# Reading the interface between a minibinder and a fungal phosphatase

The starting design is a 65-residue minibinder that lays two helices across a largely helical surface of its target, a protein-serine/threonine phosphatase from Agaricomycetes. Every structure and binding outcome here is a computed prediction, with no assay behind it.

Target sequence: MDKLLAPHTHEATAHHHLTENWPTWHTDQPSVDESLISGCASYRAFDRYLGGKDLFLLPRSRSELESVLRRYAYDAIHNAIASSRSTLQTGGYSRVCHLAEKSIRDVLNTGDNVDILLALHRPPPQSPGRDATNTTRSSIRSG

Starting binder: SDEGLSPAERARRRYRERVRLARALYVHNLRDARENGSLTPELKEAITSFYKRMLREAKRKLLAQ

Predicted starting complex, target first:
């Protein structure tokens, strides 16, 4: 914990790097702003997915997973832009969205993250009453 | 049969995945900034601090279980 005053989002004041860098981005620094906004949006999208509170239907494929993460990233981008002194420069919104999607894709291409994330919120291999997909045979009911 | 995870095991799995994703994001953020020609010492420091914050938040969520 950074200091103590804000343990949930912590030290809103103790360090400016995460939160205060957002205010910096509203000051006309296009490449830096785009990189910071897209990176934050990607993180928030994955963190939101790991929490699972908004998943009415679980994604079943990489394409569906990516779609959910993109929607979460767009929400984060819109929130980050809301307090800007002005809107992003022309094309900046599209560029940030594209960068966030590239970030999501790169993370999903790392290791077996897709398989892990698709399985994360599903029940583990089926309960014993049905049939575990591991080494068990198909359905025990047939026997 | 199952490896039905206990609540504690589920929390540890989510923690490992948060750390894994934070690391992948860290690598991506540095690469993206380099490719865009925008990597400054200030941005690099911000990306690093962001990574450290992601790790702290992952730990906090684990301990809140």
């Amino acid at each position: 914990m950074d200091k103590l005053l804000a343990p949930h989002t912590h030290e809103a004041t103790a360090h400016h790097h995460l939160t205060e860098n957002w205010p910096t981005w509203h000051t006309d620094q296009p490449s830096v702003d785009e990189s910071l906004i897209s990176g934050c949006a990607s993180y928030r999208a994955f963190d939101r997915y790991l929490g699972g509170k908004d998943l009415f239907l679980l994604p079943r494929s990489r394409s569906e997973l990516e779609s959910v993460l993109r929607r979460y990233a767009y929400d984060a981008i819109h929130n980050a832009i809301a307090s800007s002194r002005s809107t992003l420069q022309t094309g900046g919104y599209s560029r940030v969205c594209h960068l966030a999607e590239k970030s999501i894709r790169d993370v999903l291409n790392t290791g077996d993250n897709v398989d892990i994330l698709l399985a994360l919120h599903r029940p583990p291999p089926q309960s014993p009453g049905r049939d575990a997909t591991n080494t068990t045979r198909s359905s025990i009911r047939s026997g | 049969s199952d490896e039905g995870l206990s609540p504690a095991e589920r929390a540890r799995r989510r923690y490992r995945e948060r750390v894994r994703l934070a690391r992948a994001l860290y690598v991506h953020n540095l690469r993206d900034a380099r490719e865009n020609g925008s990597l400054t010492p200030e941005l690099k420091e911000a990306i690093t601090s962001f990574y450290k914050r992601m790790l702290r938040e992952a730990k906090r969520k684990l301990l809140a279980q």

On the binder's first helix, L21 sits among target F46, L50 and L117, while L25 meets target S42, Y43 and V107. To either side, binder R18 and R31 form salt bridges with target D47 and D106, respectively. The second helix brings F50 and M54 against target Y43.

Each variant is compared with the parent sequence, meaning the best design up to that point.

## A46→R

Binder A46, on the second helix, rests against target L36. How does a replacement with arginine affect the binder?

Prediction: It probably underperforms the parent sequence, and A46 stays. The variant has no reliable modelled pose, so contacts cannot explain the loss. Arginine's bulky guanidinium group may be hard to accommodate here.

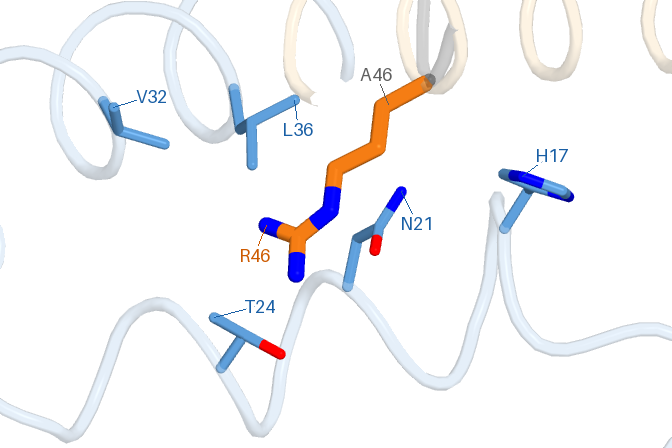
A46→R overlaid on the parent's pose, with the old side chain gray, the new one orange, and target H17, N21, T24, V32 and L36 blue. Here and below, any dashes link polar atoms that lie close in one sampled model; the text follows the consensus of the predictions, so the two can differ.

## L21→F

Binder L21 lies among the nonpolar target residues F46, L50 and L117. Where does a phenylalanine variant land relative to the parent sequence?

Prediction: Far above it, and this becomes the parent sequence. F21 keeps those neighbours and also reaches target V107 and N113. Binder L25 gains target F46, although R31 loses its salt bridge. The larger, flat ring probably fills the hydrophobic pocket more completely.

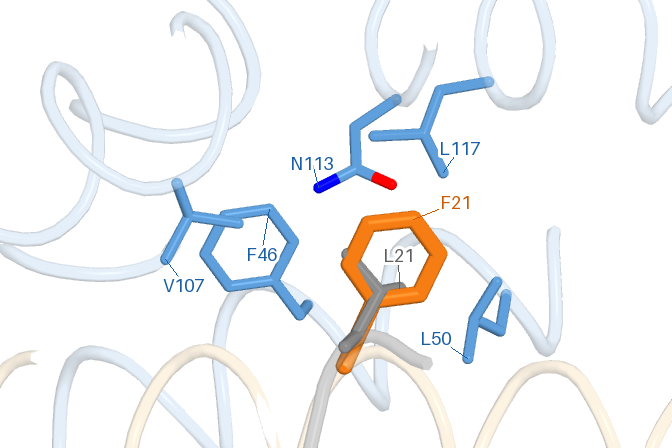
L21→F among target F46, L50, V107, N113 and L117.

## R18→L

Binder R18, on the first helix, pairs with target D47 and leans on target L50. Would a leucine variant be preferred for engaging the target?

Prediction: No, the parent sequence is expected to bind far better and is retained. No dependable pose emerges. Leucine cannot form a salt bridge, so it may leave target D47 short of a partner in this particular sequence.

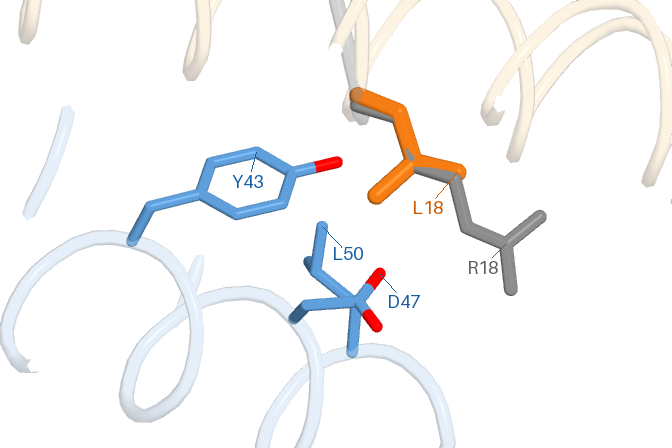
R18→L overlaid on the parent's pose, beside target Y43, D47 and L50.

## E17→L and H28→S

On the parent's first helix, E17 touches target L50, while H28 contacts target K102 and S103 and hydrogen-bonds to D106. True or false: these replacements make a weaker binder?

Prediction: False, computed binding is stronger, and both are carried forward. L17 spans target L50 and I116, and S28 keeps the hydrogen bond. Leucine plausibly suits those oily neighbours better than a carboxylate does, though this pair alone cannot assign the credit.

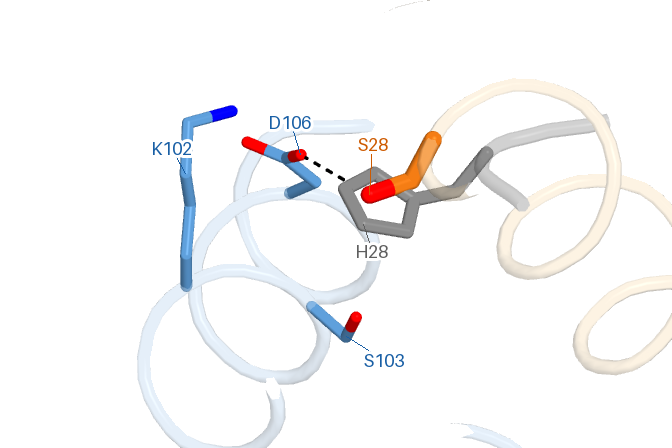
H28→S beside target K102, S103 and D106.

## F21→W and L25→Y

Binder F21 occupies the pocket around target F46, and binder L25 meets target S42, Y43, S103 and V107. How does enlarging both affect the binder?

Prediction: It probably falls far short of the parent sequence, so neither is kept. W21 loses target V107 and N113, Y25 touches only target G39, and hydrogen bonds to target S103 and D106 disappear. Either ring, or both, may be too large for the helix to sit closely.

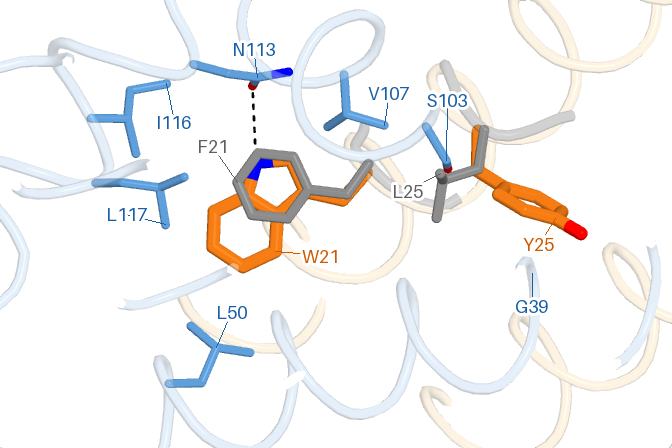
F21→W and L25→Y with target G39, L50, S103, V107, N113, I116 and L117.

## E3→I and R14→M

Binder E3, in a loop, touches target P124. Binder R14 contacts target L120 and L50, hydrogen-bonding to the latter's backbone. Where does this variant land?

Prediction: On par with the parent sequence, which stays. I3 still meets target P124, while M14 retains only its nonpolar contact with target L50. The arginine's hydrogen bond appears dispensable, at least in this combination.

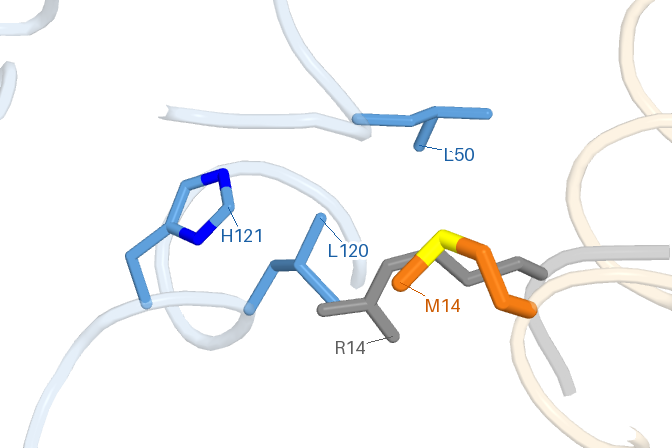
R14→M near target L50, L120 and H121.

## S28→H

Binder S28 hydrogen-bonds to target D106. Would a variant restoring histidine be preferred?

Prediction: No, neither is expected to bind better, and serine remains. H28 keeps that bond and adds contact with target K102 and S103, while binder N29 loses its hydrogen bond to S103. The tie points to E17→L as the source of the earlier gain.

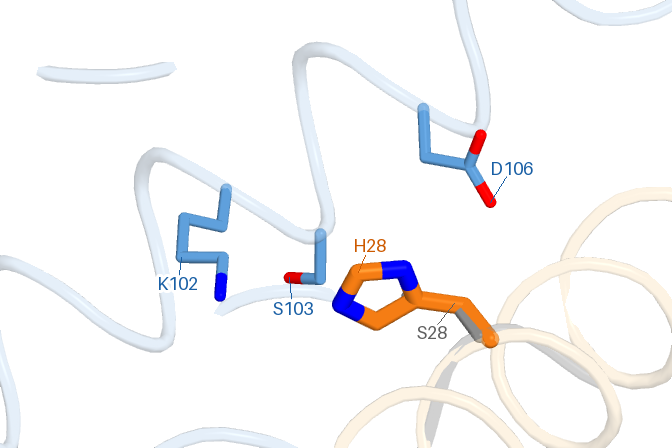
S28→H beside target K102, S103 and D106.

## E3→W and M54→F

Binder E3 lies against target P124, and M54, on the second helix, against target Y43. True or false: aromatic replacements here weaken the binder?

Prediction: False; modelled binding barely shifts, and the parent sequence stands. W3 adds target P123, and F54 adds target C40, while binder S1 loses a backbone hydrogen bond to target A119. Touching more surface need not improve a design.

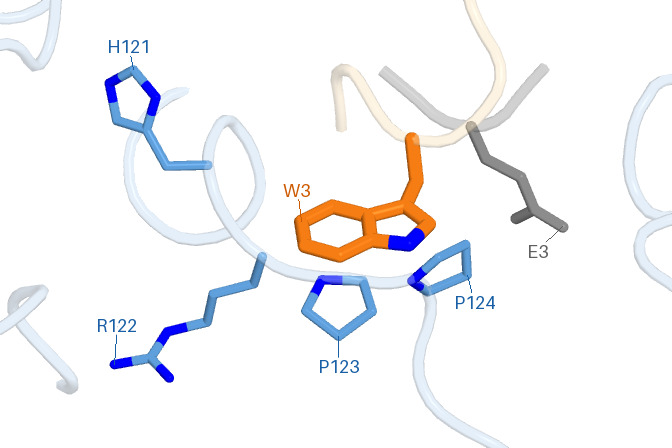
E3→W near target H121, R122, P123 and P124, with the parent overlaid on the variant's pose.

## R56→I and L62→Y

Binder R56 and L62 sit on the second helix without any lasting hold on the target. What effect does replacing them have?

Prediction: The variant probably matches the parent sequence and is set aside. Neither new side chain engages the target consistently, which likely explains the tie.

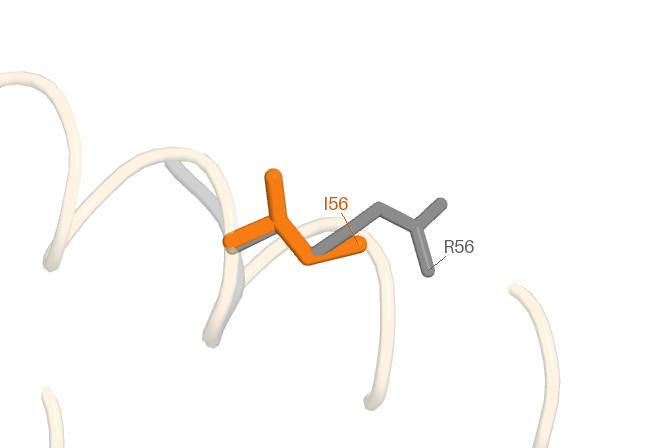
R56→I, with no target residue near enough to show.

## F21→L

Binder F21 contacts target F46, L50, V107, N113 and L117. Where does a return to leucine land?

Prediction: Below the parent sequence, so F21 stays. Leucine gives up target V107 and N113, supporting the inference that phenylalanine's reach across the pocket matters.

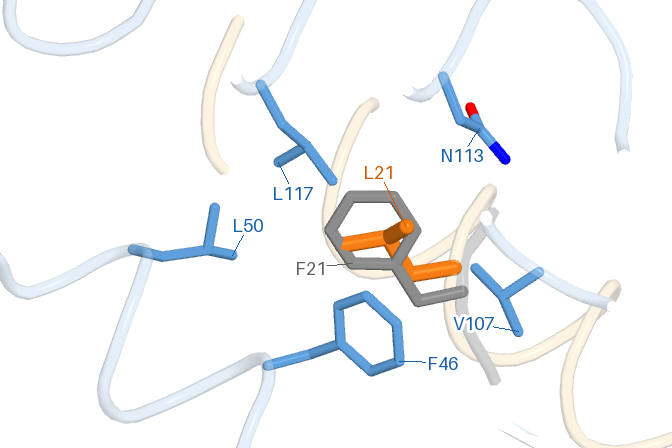
F21→L among target F46, L50, V107, N113 and L117.

## L17→I

Binder L17 bridges target L50 and I116. Would its isomer, isoleucine, be preferred?

Prediction: No, the parent sequence has better computed binding and is kept. I17 touches target L50 but misses I116. Isoleucine branches closer to the backbone, so shape probably matters here as well as hydrophobicity.

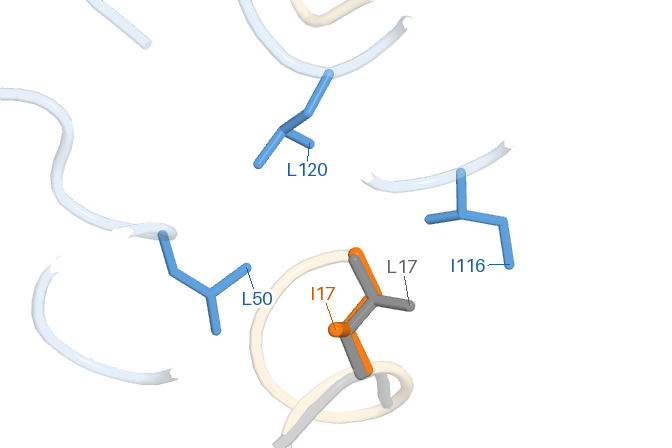
L17→I near target L50, I116 and L120.

## L17→V and F50→E

Binder L17 meets target L50 and I116, while binder F50 covers target G39 and C40. True or false: this variant is a weaker binder?

Prediction: True, it is modelled as much weaker and is dropped. V17 loses target L50, and E50 leaves its patch for target Y43. Valine may be too short, and glutamate costly to strip of water, but their effects cannot be separated.

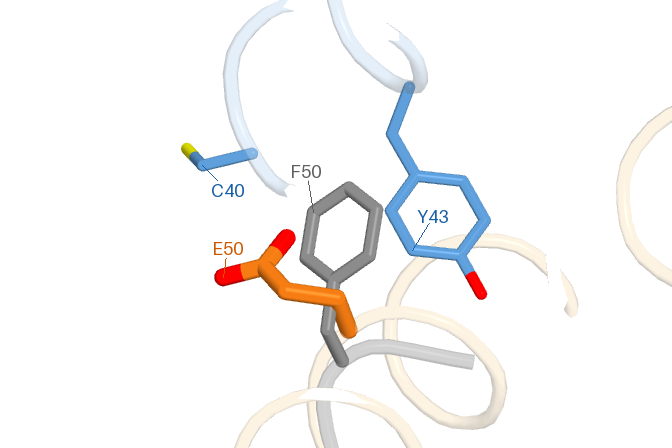
F50→E near target C40 and Y43, with the parent overlaid on the variant's pose.

## L17→E and F21→L

Binder L17 and F21, a helical turn apart, share target L50, and also reach target I116 and V107, respectively. How does restoring both starting residues affect the binder?

Prediction: It probably underperforms by a wide margin, and the parent sequence stays. E17 holds only target I116, and L21 again misses target V107 and N113. The drop exceeds that of F21→L alone, suggesting that L17 makes its own contribution.

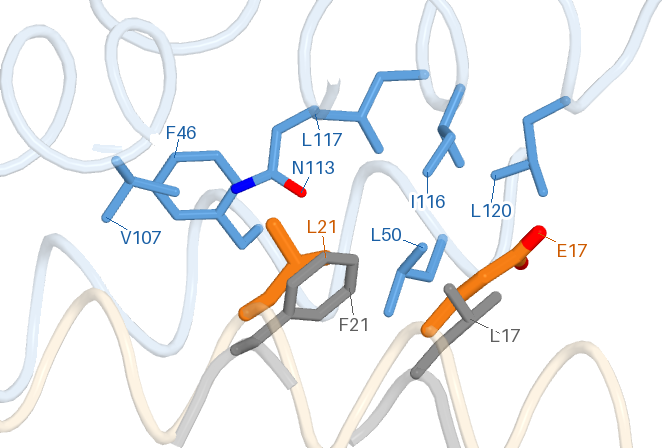
L17→E and F21→L with target F46, L50, V107, N113, I116, L117 and L120.

## R13→F

Binder R13, on the first helix, only grazes target I116 and L120. Where does a phenylalanine variant land?

Prediction: Below the parent sequence, which keeps R13. F13 settles against target L120, but binder S1 loses its hydrogen bond to target A119, and binder R14 its packing against target L50. The ring may unsettle its neighbours, though the contacts give no clear cause.

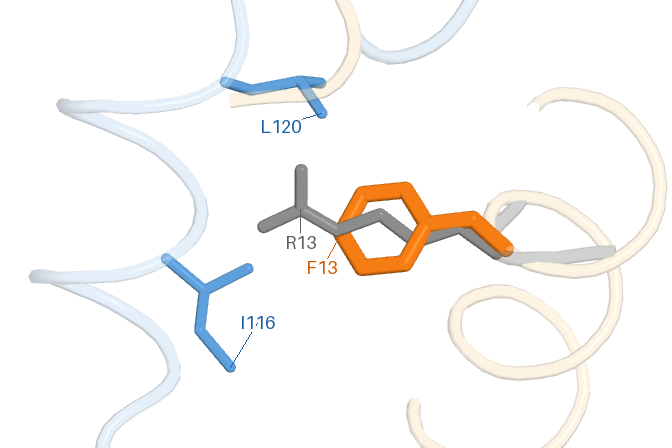
R13→F beside target I116 and L120.

## A46→K

The methyl group of binder A46 faces target L36. Would lysine be preferred here?

Prediction: No, expected binding is about equal, and alanine remains. K46 still touches target L36, perhaps through its flexible hydrocarbon stem. Positive charge alone thus seems unlikely to explain the arginine result, although that variant had a different parent.

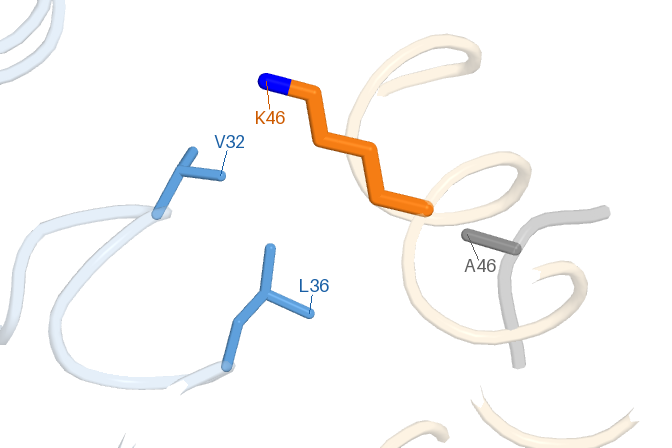
A46→K near target V32 and L36.

## E3→K and R18→L

Binder E3 touches target P124, and binder R18 forms a salt bridge with target D47. True or false: replacing both weakens the binder?

Prediction: False; computed binding hardly moves, and the parent sequence is unchanged. K3 only brushes target P124, while L18 lies against target Y43, D47 and L50. Binder R14 now pairs with D47, which may explain why losing R18 is tolerated this time. Both the parent and position 3 differ from the earlier case, so the cause is uncertain.

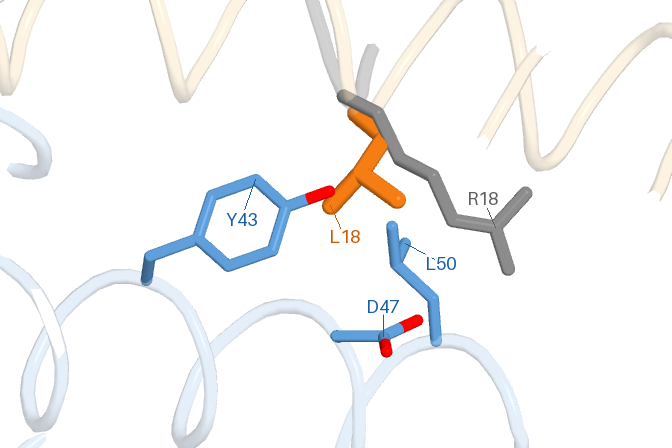
R18→L beside target Y43, D47 and L50.

## L43→F

Binder L43, early in the second helix, contacts target V32. How does phenylalanine affect the binder?

Prediction: It probably matches the parent sequence, so leucine stays. F43 adds target S35, and target L36 exchanges binder A46 for binder I47 and F50. The packing seems to rearrange without a net benefit.

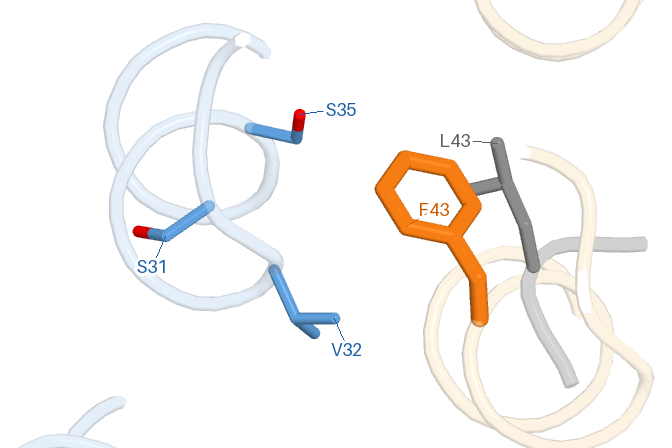
L43→F near target S31, V32 and S35.

## L17→Y and M54→L

Binder L17 sits between target L50 and I116, and binder M54 rests on target Y43. Where does this variant land?

Prediction: Below the parent sequence, and neither replacement is kept. Y17 adds target L120 and L54 retains target Y43, but binder F21 loses target V107. Tyrosine may nudge that ring out of position, though M54→L could share the blame.

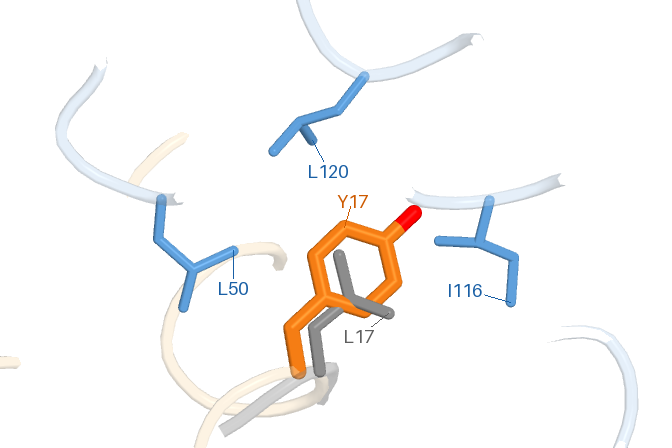
L17→Y near target L50, I116 and L120.

## The resulting design: E17→L, L21→F and H28→S

The best design overall carries these three replacements. It is predicted to bind far better than the starting design, and its interface is modelled with confidence.

Final binder: SDEGLSPAERARRRYRLRVRFARALYVSNLRDARENGSLTPELKEAITSFYKRMLREAKRKLLAQ

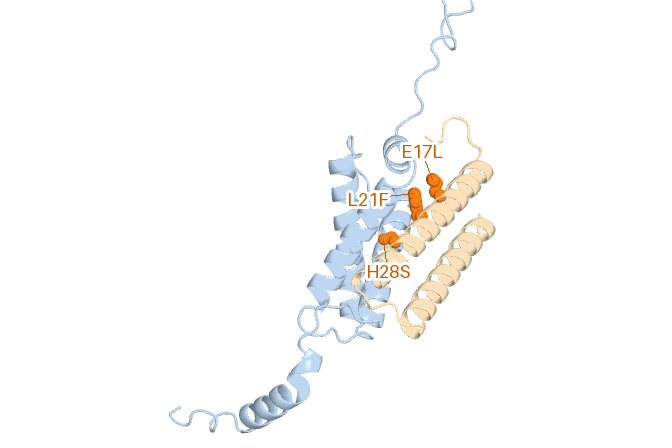
The final complex, with the target pale blue, the binder pale orange, and the side chains from E17→L, L21→F and H28→S as orange spheres.

## What this target wants from a binder

The predictions favor closely fitted hydrophobic side chains on the binder's first helix. Position 21 does best with phenylalanine, which spans the target pocket from F46 and L50 to V107 and N113. Position 17 does best with leucine, bridging target L50 and I116.

Around that core, they support keeping binder L25 and F50, although each is changed only alongside another residue. The favored designs also offer target D106 a hydrogen bond from serine or histidine at position 28, and target D47 a nearby arginine.

On the binder, the predictions argue against β-branched or acidic residues at 17, phenylalanine at 13 and arginine at 46. They also disfavor the pairs W21 with Y25, V17 with E50, and Y17 with L54. Extra aromatic bulk at 3, 43 or 54 brings no computed gain, so fit at the core appears to matter more than added contact around it.